# Fitting an antibody to a loop-rich site on an ester cyclase

A surface made largely of loops poses a mixed chemical problem. Exposed backbone, nonpolar side chains and charges lie close together, and a binder must compensate for the water it strips from each polar group. Here an antibody Fv faces such a site on an ester cyclase from Chloroflexota.

Target sequence: MSESMTRFMTDLLEAWNTHDVERVVTFYAPEYEGVDVAQASPQYGPQGIRQMVTWYWRAFPDLHFSGDEIIVDGNRVVLIWTAHGTHQGVLMKIPPTGRPVNVRGVSRLTMKGGKIANALYIWDVAGLLRAIGLLPELVA

Starting antibody: VH: QITLKESGPTLVKPTQTLTLTCTVSGFSLTSYDMHWIRQPPGKALEWLGVIDPKGTQKYNAAFMSRLTITKDNSKNQVVLTMNNMDPVDTATYYCARYNVRDREEYYWGQGTLVTVSS VL: DIQMTQSPSSLSASVGDRVTITCKASQDASEYVAWYQQKPGKAPKLLIYDVDKRATGVPDRFSGSGYGTDFTFTISSLQPEDIATYFCQQIVIFPLTFGQGTKLEIK

Backbone model:
Amino acid sequence: MSESMTRFMTDLLEAWNTHDVERVVTFYAPEYEGVDVAQASPQYGPQGIRQMVTWYWRAFPDLHFSGDEIIVDGNRVVLIWTAHGTHQGVLMKIPPTGRPVNVRGVSRLTMKGGKIANALYIWDVAGLLRAIGLLPELVA
Amino acid sequence: QITLKESGPTLVKPTQTLTLTCTVSGFSLTSYDMHWIRQPPGKALEWLGVIDPKGTQKYNAAFMSRLTITKDNSKNQVVLTMNNMDPVDTATYYCARYNVRDREEYYWGQGTLVTVSS
Amino acid sequence: DIQMTQSPSSLSASVGDRVTITCKASQDASEYVAWYQQKPGKAPKLLIYDVDKRATGVPDRFSGSGYGTDFTFTISSLQPEDIATYFCQQIVIFPLTFGQGTKLEIK
Repeated sequence: MSESMTRFMTDLLEAWNTHDVERVVTFYAPEYEGVDVAQASPQYGPQGIRQMVTWYWRAFPDLHFSGDEIIVDGNRVVLIWTAHGTHQGVLMKIPPTGRPVNVRGVSRLTMKGGKIANALYIWDVAGLLRAIGLLPELVA
Repeated sequence: QITLKESGPTLVKPTQTLTLTCTVSGFSLTSYDMHWIRQPPGKALEWLGVIDPKGTQKYNAAFMSRLTITKDNSKNQVVLTMNNMDPVDTATYYCARYNVRDREEYYWGQGTLVTVSS
Repeated sequence: DIQMTQSPSSLSASVGDRVTITCKASQDASEYVAWYQQKPGKAPKLLIYDVDKRATGVPDRFSGSGYGTDFTFTISSLQPEDIATYFCQQIVIFPLTFGQGTKLEIK
């Protein structure tokens, strides 16, 4: 059971790394609701996923995710990931800077019927803002 | 107080390498992104690339095979090098400082015209 | 790459006239468009950023509007000193790209 969930999560990351939106949306349920702490509103259904990936892939055309750890508890899955890319397009109303970014995040997913029904994305938004020069480094 | 000034040759022969220097004052190159932009006579501005405070570059793909941007923070200089010049590269070349935090804060050099002809 | 297409390429108007220049982006540029004024032999001067915000010191006769792919720059009452070429620019994605310009002349 945890091995099949580990395979699902590996396949999901591979799909995200193809930048093929139609492949990515196949992992998400029609009733999907996702919350990204960096966004003002939840994403709904496969259409919400299309919108979200379009925003991030425009900002980071080379966006790539590595899976660091997968934790499974029944129908809930937690993925700890590392994302890297180059800031080549607008993100959160911030124009492209050309700077590389490398940030960590956590996705908690709830599974239903072999698809993702709910997600909570918590990630290092401050680390991204520091990488692109909008926040100072925290060292003295 | 803030100034940017481009300097270098005004005439280059085809196939030669162009080297232009942008000398800045009133701010530190360790704090700001620096851009190169050019304008062929009577044509649109073309963005060439950017170098950030850490020295990391991003180039326009149309030029990246023959374009290099470097800097020397201690000399307050940003250097554009463009190989294999062609008559179509005749343009006024500008260096610029943009601020992504304040998008109305633009400082441009006065530009230098480079003519490429035999 | 996003192509920025301006129209008209040139324009002749009288002092006091309302002047309108348009810019069309080949892809969604949202609200990330700027407008510049360039006089002969000079670097471009920023007039409008973020589609509709005037840069500091820019007279209120200059304005901008639009969203997505269609953007408009307006001079509400043309003045003699407004003779210049005007450019739009997108800043939504690298490479940064500019419109080909609109040459404005006084009749």

All structures and binding effects here come from computation, not experiment. HC and LC mark the antibody's heavy and light chains, each numbered sequentially. Every variant is compared with the current lead, the best design so far.

## 1. HC Asp52Ile

HC Asp52 lies in CDR-H2, with unknown contacts because the starting antibody cannot be placed reliably on the target. Isoleucine is predicted to make it a less potent binder. This variant has no dependable pose either, so contacts cannot explain the result, and the starting design stays.

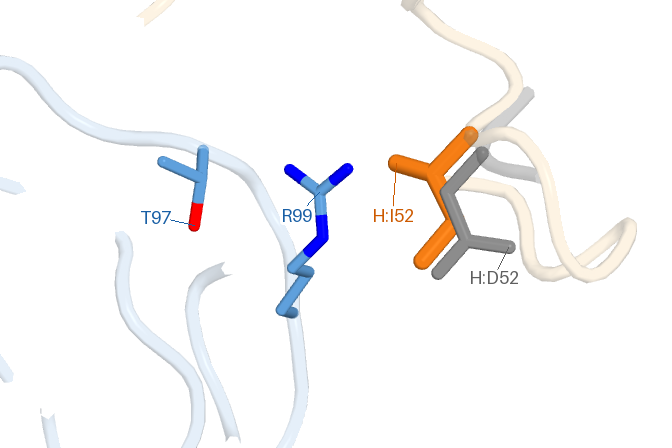
HC Asp52Ile, with the old side chain in gray, the new one in orange, and target Thr97 and Arg99 in blue. In every panel, a dashed line is a polar contact in that particular model; the text follows the consensus of the predictions, so the two can differ.

## 2. HC Val100Thr

Threonine swaps a methyl for a hydroxyl at HC Val100 in CDR-H3, whose partners are likewise unknown. The computed verdict is a loss. The complex remains too uncertain to supply a reason, and valine is kept.

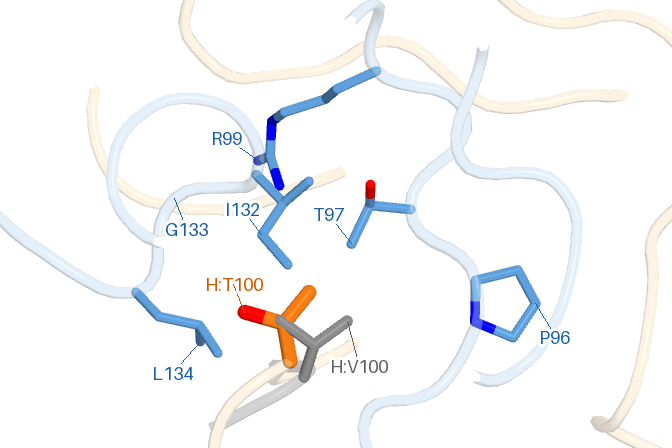
HC Val100Thr with target residues including Pro96, Thr97 and Leu134.

## 3. LC Asp28Tyr

LC Asp28, in CDR-L1, also has no assignable contacts. Once tyrosine replaces it, the antibody is expected to bind more loosely. No credible binding geometry emerges to show why, and the mutation is dropped.

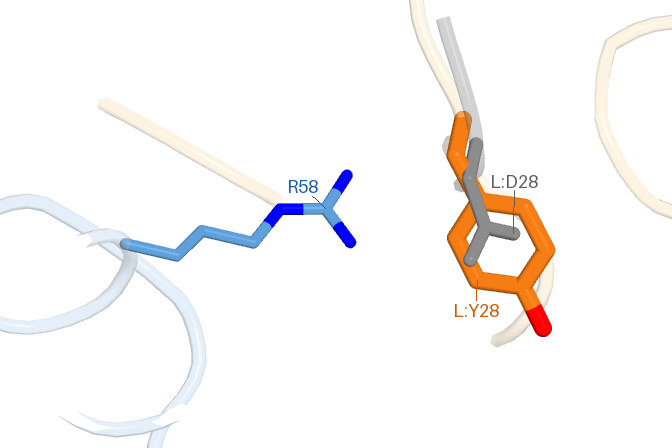
LC Asp28Tyr with target Arg58.

## 4. LC Val92Phe

This mutation enlarges LC Val92, a CDR-L3 residue with no defined partners. It is predicted to make the antibody far more potent at binding, and the variant becomes the current lead.

A credible pose now appears, with LC Phe92 resting against target Arg58 and Val90 and its backbone hydrogen-bonded to that of Val90. The broad ring probably covers nonpolar surface that valine cannot reach, which may help align the backbones.

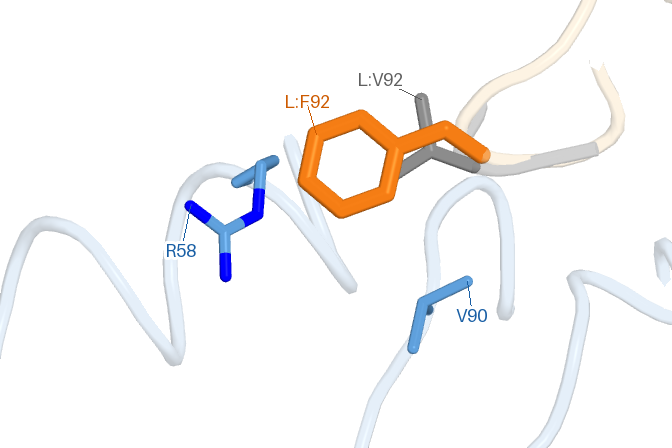
LC Val92Phe with target Arg58 and Val90.

## 5. LC Ile93Phe

Next door, LC Ile93 touches target Arg58 and Gly89. For phenylalanine here, the modelled verdict is neutral, and isoleucine stays.

The ring meets target Pro61, Gln88 and Gly89 but leaves Arg58, while HC Val100 gains contact with target Ile94 and Pro95. The changes apparently offset one another, so new contacts need not mean a better design.

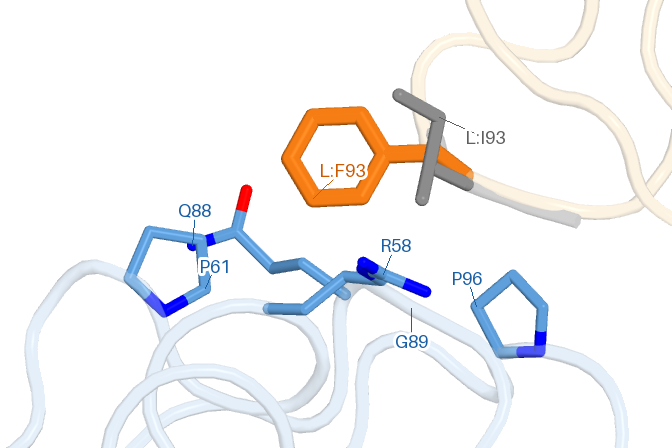
LC Ile93Phe with target Arg58, Pro61, Gln88 and Gly89.

## 6. LC Phe94Glu

LC Phe94 in CDR-L3 lies against target Gln88, Pro96, Thr97 and Gly98, and shares a backbone hydrogen bond with Gln88. With glutamate in its place, the antibody is predicted to bind far more loosely.

The pose becomes unreliable, and phenylalanine is retained. A carboxylate is costly to pull out of water and probably cannot replace the ring's packing.

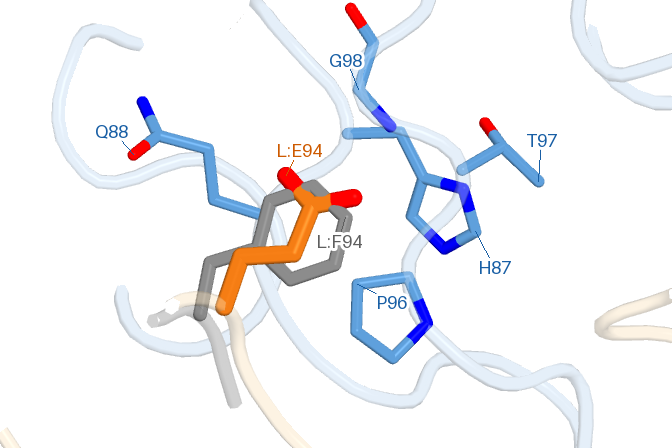
LC Phe94Glu laid onto the earlier pose, with target Gln88, Pro96, Thr97 and Gly98.

## 7. HC Pro53Asp

HC Pro53 in CDR-H2 leans on target Arg99. Aspartate is expected to make binding less potent than in the current lead, so proline remains.

The loss comes despite new salt bridges from HC Asp53 to target Arg99 and from LC Asp28 to target Arg58. Exposed ion pairs often yield little net energy, and proline may be more useful for holding the loop in shape.

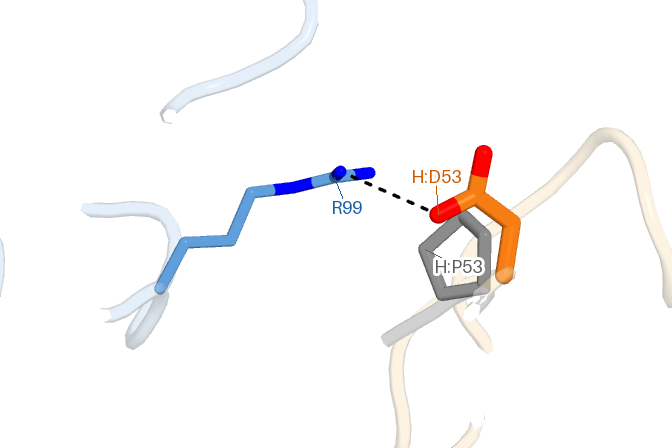
HC Pro53Asp with target Arg99.

## 8. HC Thr56Leu

Leucine replaces HC Thr56, a CDR-H2 residue touching target Pro100. The predicted verdict is a loss, and threonine is kept.

Leucine still meets Pro100, and salt bridges appear from HC Asp52 to target Arg99 and from LC Asp28 to target Arg58. These contacts do not explain the decline.

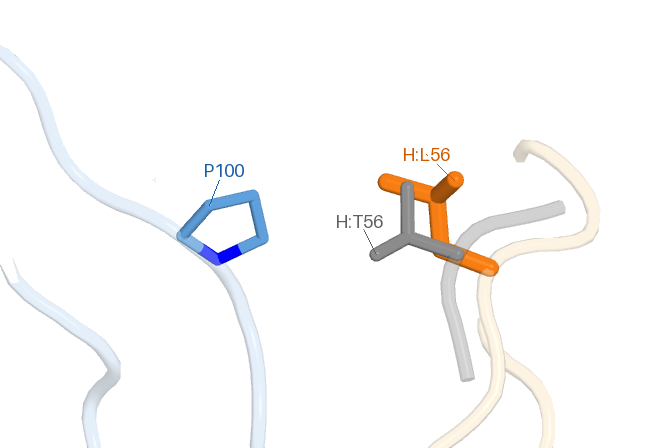
HC Thr56Leu with target Pro100.

## 9. LC Phe94Gly

Glycine removes the LC Phe94 side chain from its seat on target Gln88 and Pro96 through Gly98. Once it is gone, computed binding is far looser, and the current lead stands.

The variant cannot be positioned with confidence. Glycine could in principle keep the backbone hydrogen bond, so lost packing or added flexibility is the likelier cause.

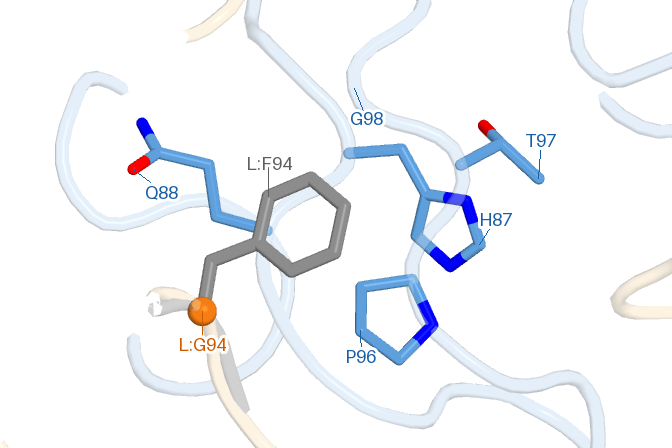
LC Phe94Gly laid onto the earlier pose, with target Gln88, Pro96, Thr97 and Gly98.

## 10. HC Asp33Tyr

HC Asp33 in CDR-H1 forms a salt bridge with target Arg99. Tyrosine is predicted to leave the antibody a far less potent binder and is not adopted.

No trustworthy pose remains. The mutation both removes charge and adds bulk, and either could be responsible.

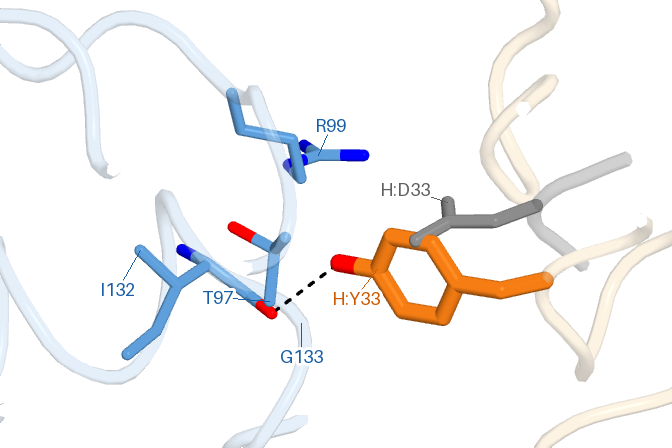
HC Asp33Tyr with target Thr97, Arg99, Ile132 and Gly133.

## 11. HC Asp33Asn

Asparagine keeps the approximate shape of HC Asp33 but lacks the charge that pairs with target Arg99. The computed verdict is a large loss, so aspartate stays.

The binding geometry is again uncertain. Since even a similarly sized amide fails to substitute, the negative charge itself seems to matter.

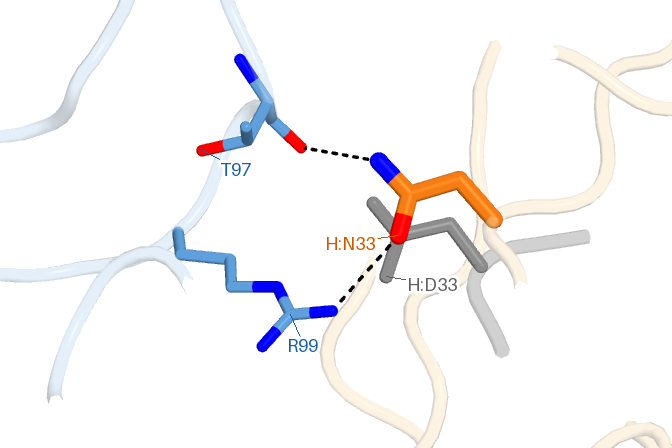
HC Asp33Asn with target Thr97 and Arg99.

## 12. HC Asp52Ser

In the current lead, HC Asp52 touches target Arg99 without forming a salt bridge. Once serine takes its place, the antibody is predicted to bind more tightly. This variant, which also carries LC Val92Phe, becomes the current lead.

Serine keeps the Arg99 contact, perhaps without the cost of partly burying a carboxylate. Isoleucine also removed the charge but fared worse, albeit in the starting design, which suggests that being small or polar matters too.

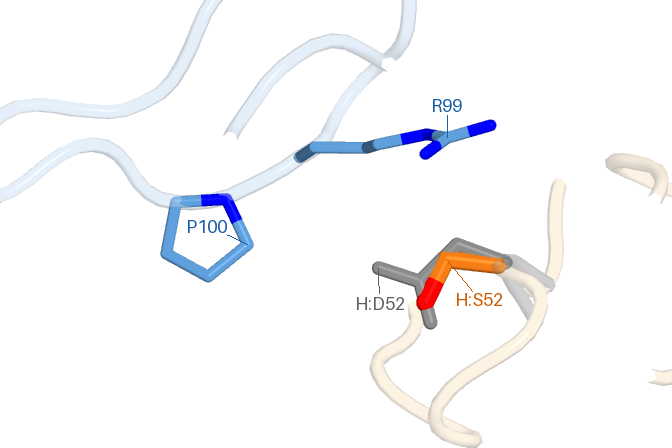
HC Asp52Ser with target Arg99 and Pro100.

## 13. HC Lys54Asp

HC Lys54 in CDR-H2 makes a salt bridge with target Glu137. Reversing its charge is expected to reduce binding potency, so lysine is retained.

Aspartate finds no lasting partner on the target. The lost ion pair, possibly compounded by repulsion from Glu137, is the likely reason.

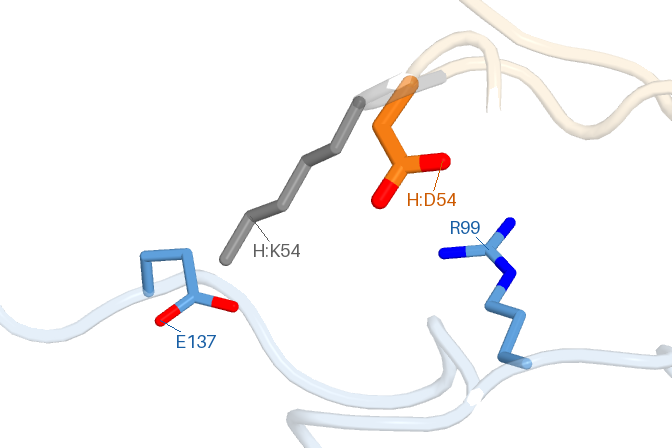
HC Lys54Asp with target Arg99 and Glu137.

## 14. HC Asp33Asn

HC Asp33, still paired with target Arg99, now becomes asparagine alongside HC Ser52. The modelled verdict is a loss, and aspartate is kept.

This time a pose survives, with the amide hydrogen-bonded to target Arg99 and the backbone of target Thr97. These bonds apparently fall short of the salt bridge. The milder penalty suggests that a mutation's cost depends on its neighbors.

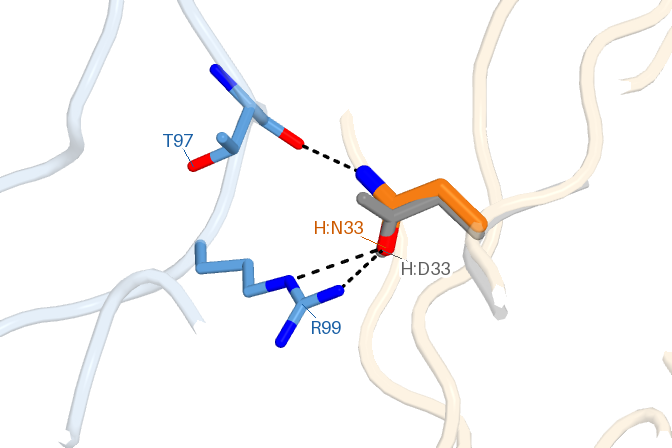
HC Asp33Asn with target Thr97 and Arg99.

## 15. LC Tyr32Phe

LC Tyr32 in CDR-L1 sits against target Val90 and Lys93. With phenylalanine there, the antibody is predicted to bind about as before, and tyrosine stays.

The ring keeps those partners and also reaches target Pro95. The hydroxyl therefore seems to contribute little.

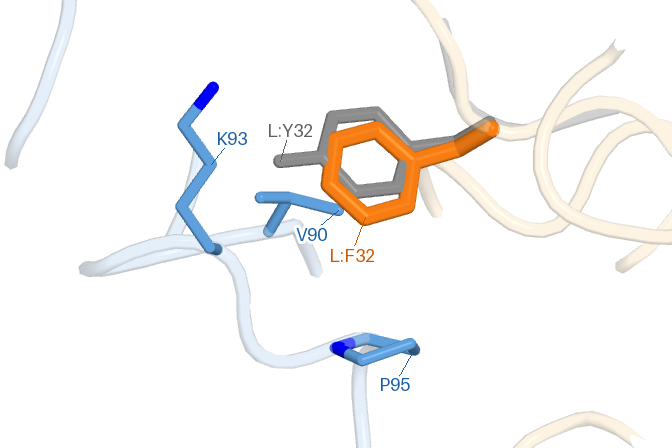
LC Tyr32Phe with target Val90, Lys93 and Pro95.

## 16. LC Phe94Val

Valine puts a smaller, branched hydrophobic group where LC Phe94 meets target Gln88 and Pro96 through Gly98. It is predicted to make binding far less potent and is rejected.

As with glutamate and glycine, no reliable pose is found. Hydrophobicity alone appears insufficient, and the ring's reach and flat face probably matter.

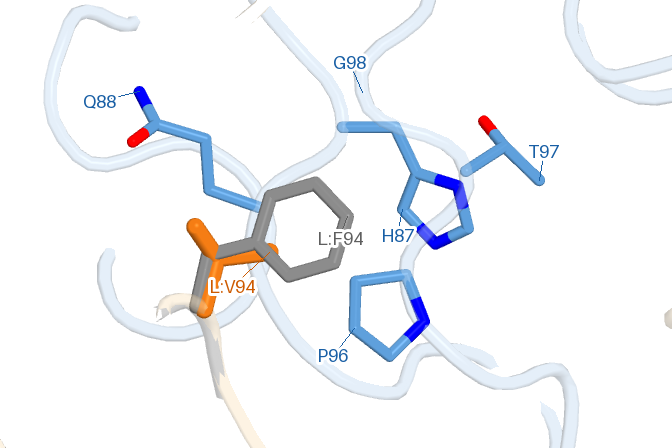
LC Phe94Val laid onto the earlier pose, with target Gln88, Pro96, Thr97 and Gly98.

## What the target asks of a binder

The best design is HC Asp52Ser + LC Val92Phe. It is predicted to bind far better than the start, although its modelled interface is only moderately certain.

Final sequence: VH: QITLKESGPTLVKPTQTLTLTCTVSGFSLTSYDMHWIRQPPGKALEWLGVISPKGTQKYNAAFMSRLTITKDNSKNQVVLTMNNMDPVDTATYYCARYNVRDREEYYWGQGTLVTVSS VL: DIQMTQSPSSLSASVGDRVTITCKASQDASEYVAWYQQKPGKAPKLLIYDVDKRATGVPDRFSGSGYGTDFTFTISSLQPEDIATYFCQQIFIFPLTFGQGTKLEIK

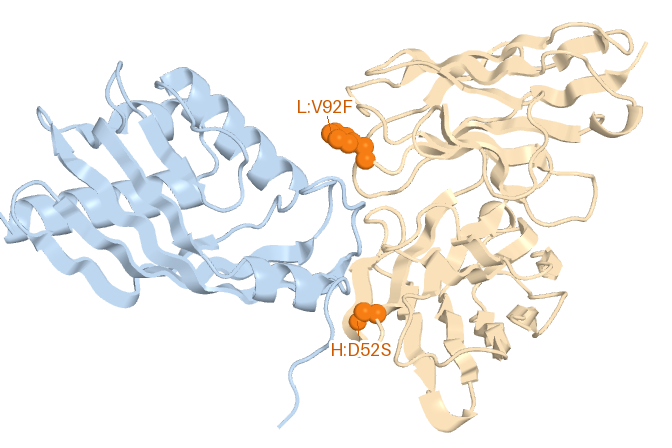
The final complex, with the target in pale blue, the antibody in pale orange, and side chains that differ from the start as orange spheres.

The predictions favor aromatic rings at LC 92 and LC 94, where CDR-L3 combines packing with backbone hydrogen bonds to target Val90 and Gln88. There is more latitude at LC 93, which accepts isoleucine or phenylalanine, and at LC 32, which accepts tyrosine or phenylalanine.

On the heavy chain, they favor a negative charge at HC 33 for target Arg99, a positive charge at HC 54 for target Glu137, and a small neutral residue at HC 52, with HC Pro53 and HC Thr56 retained. CDR-H3 adds contacts around target Pro95 and Leu134, and HC Lys58 bonds to target Gln88, though their side-chain preferences remain largely untested.

The predictions argue against giving up the LC Phe94 ring, neutralizing HC Asp33, reversing the charge of HC Lys54, or adding an acid at HC 53 merely because an arginine is within reach.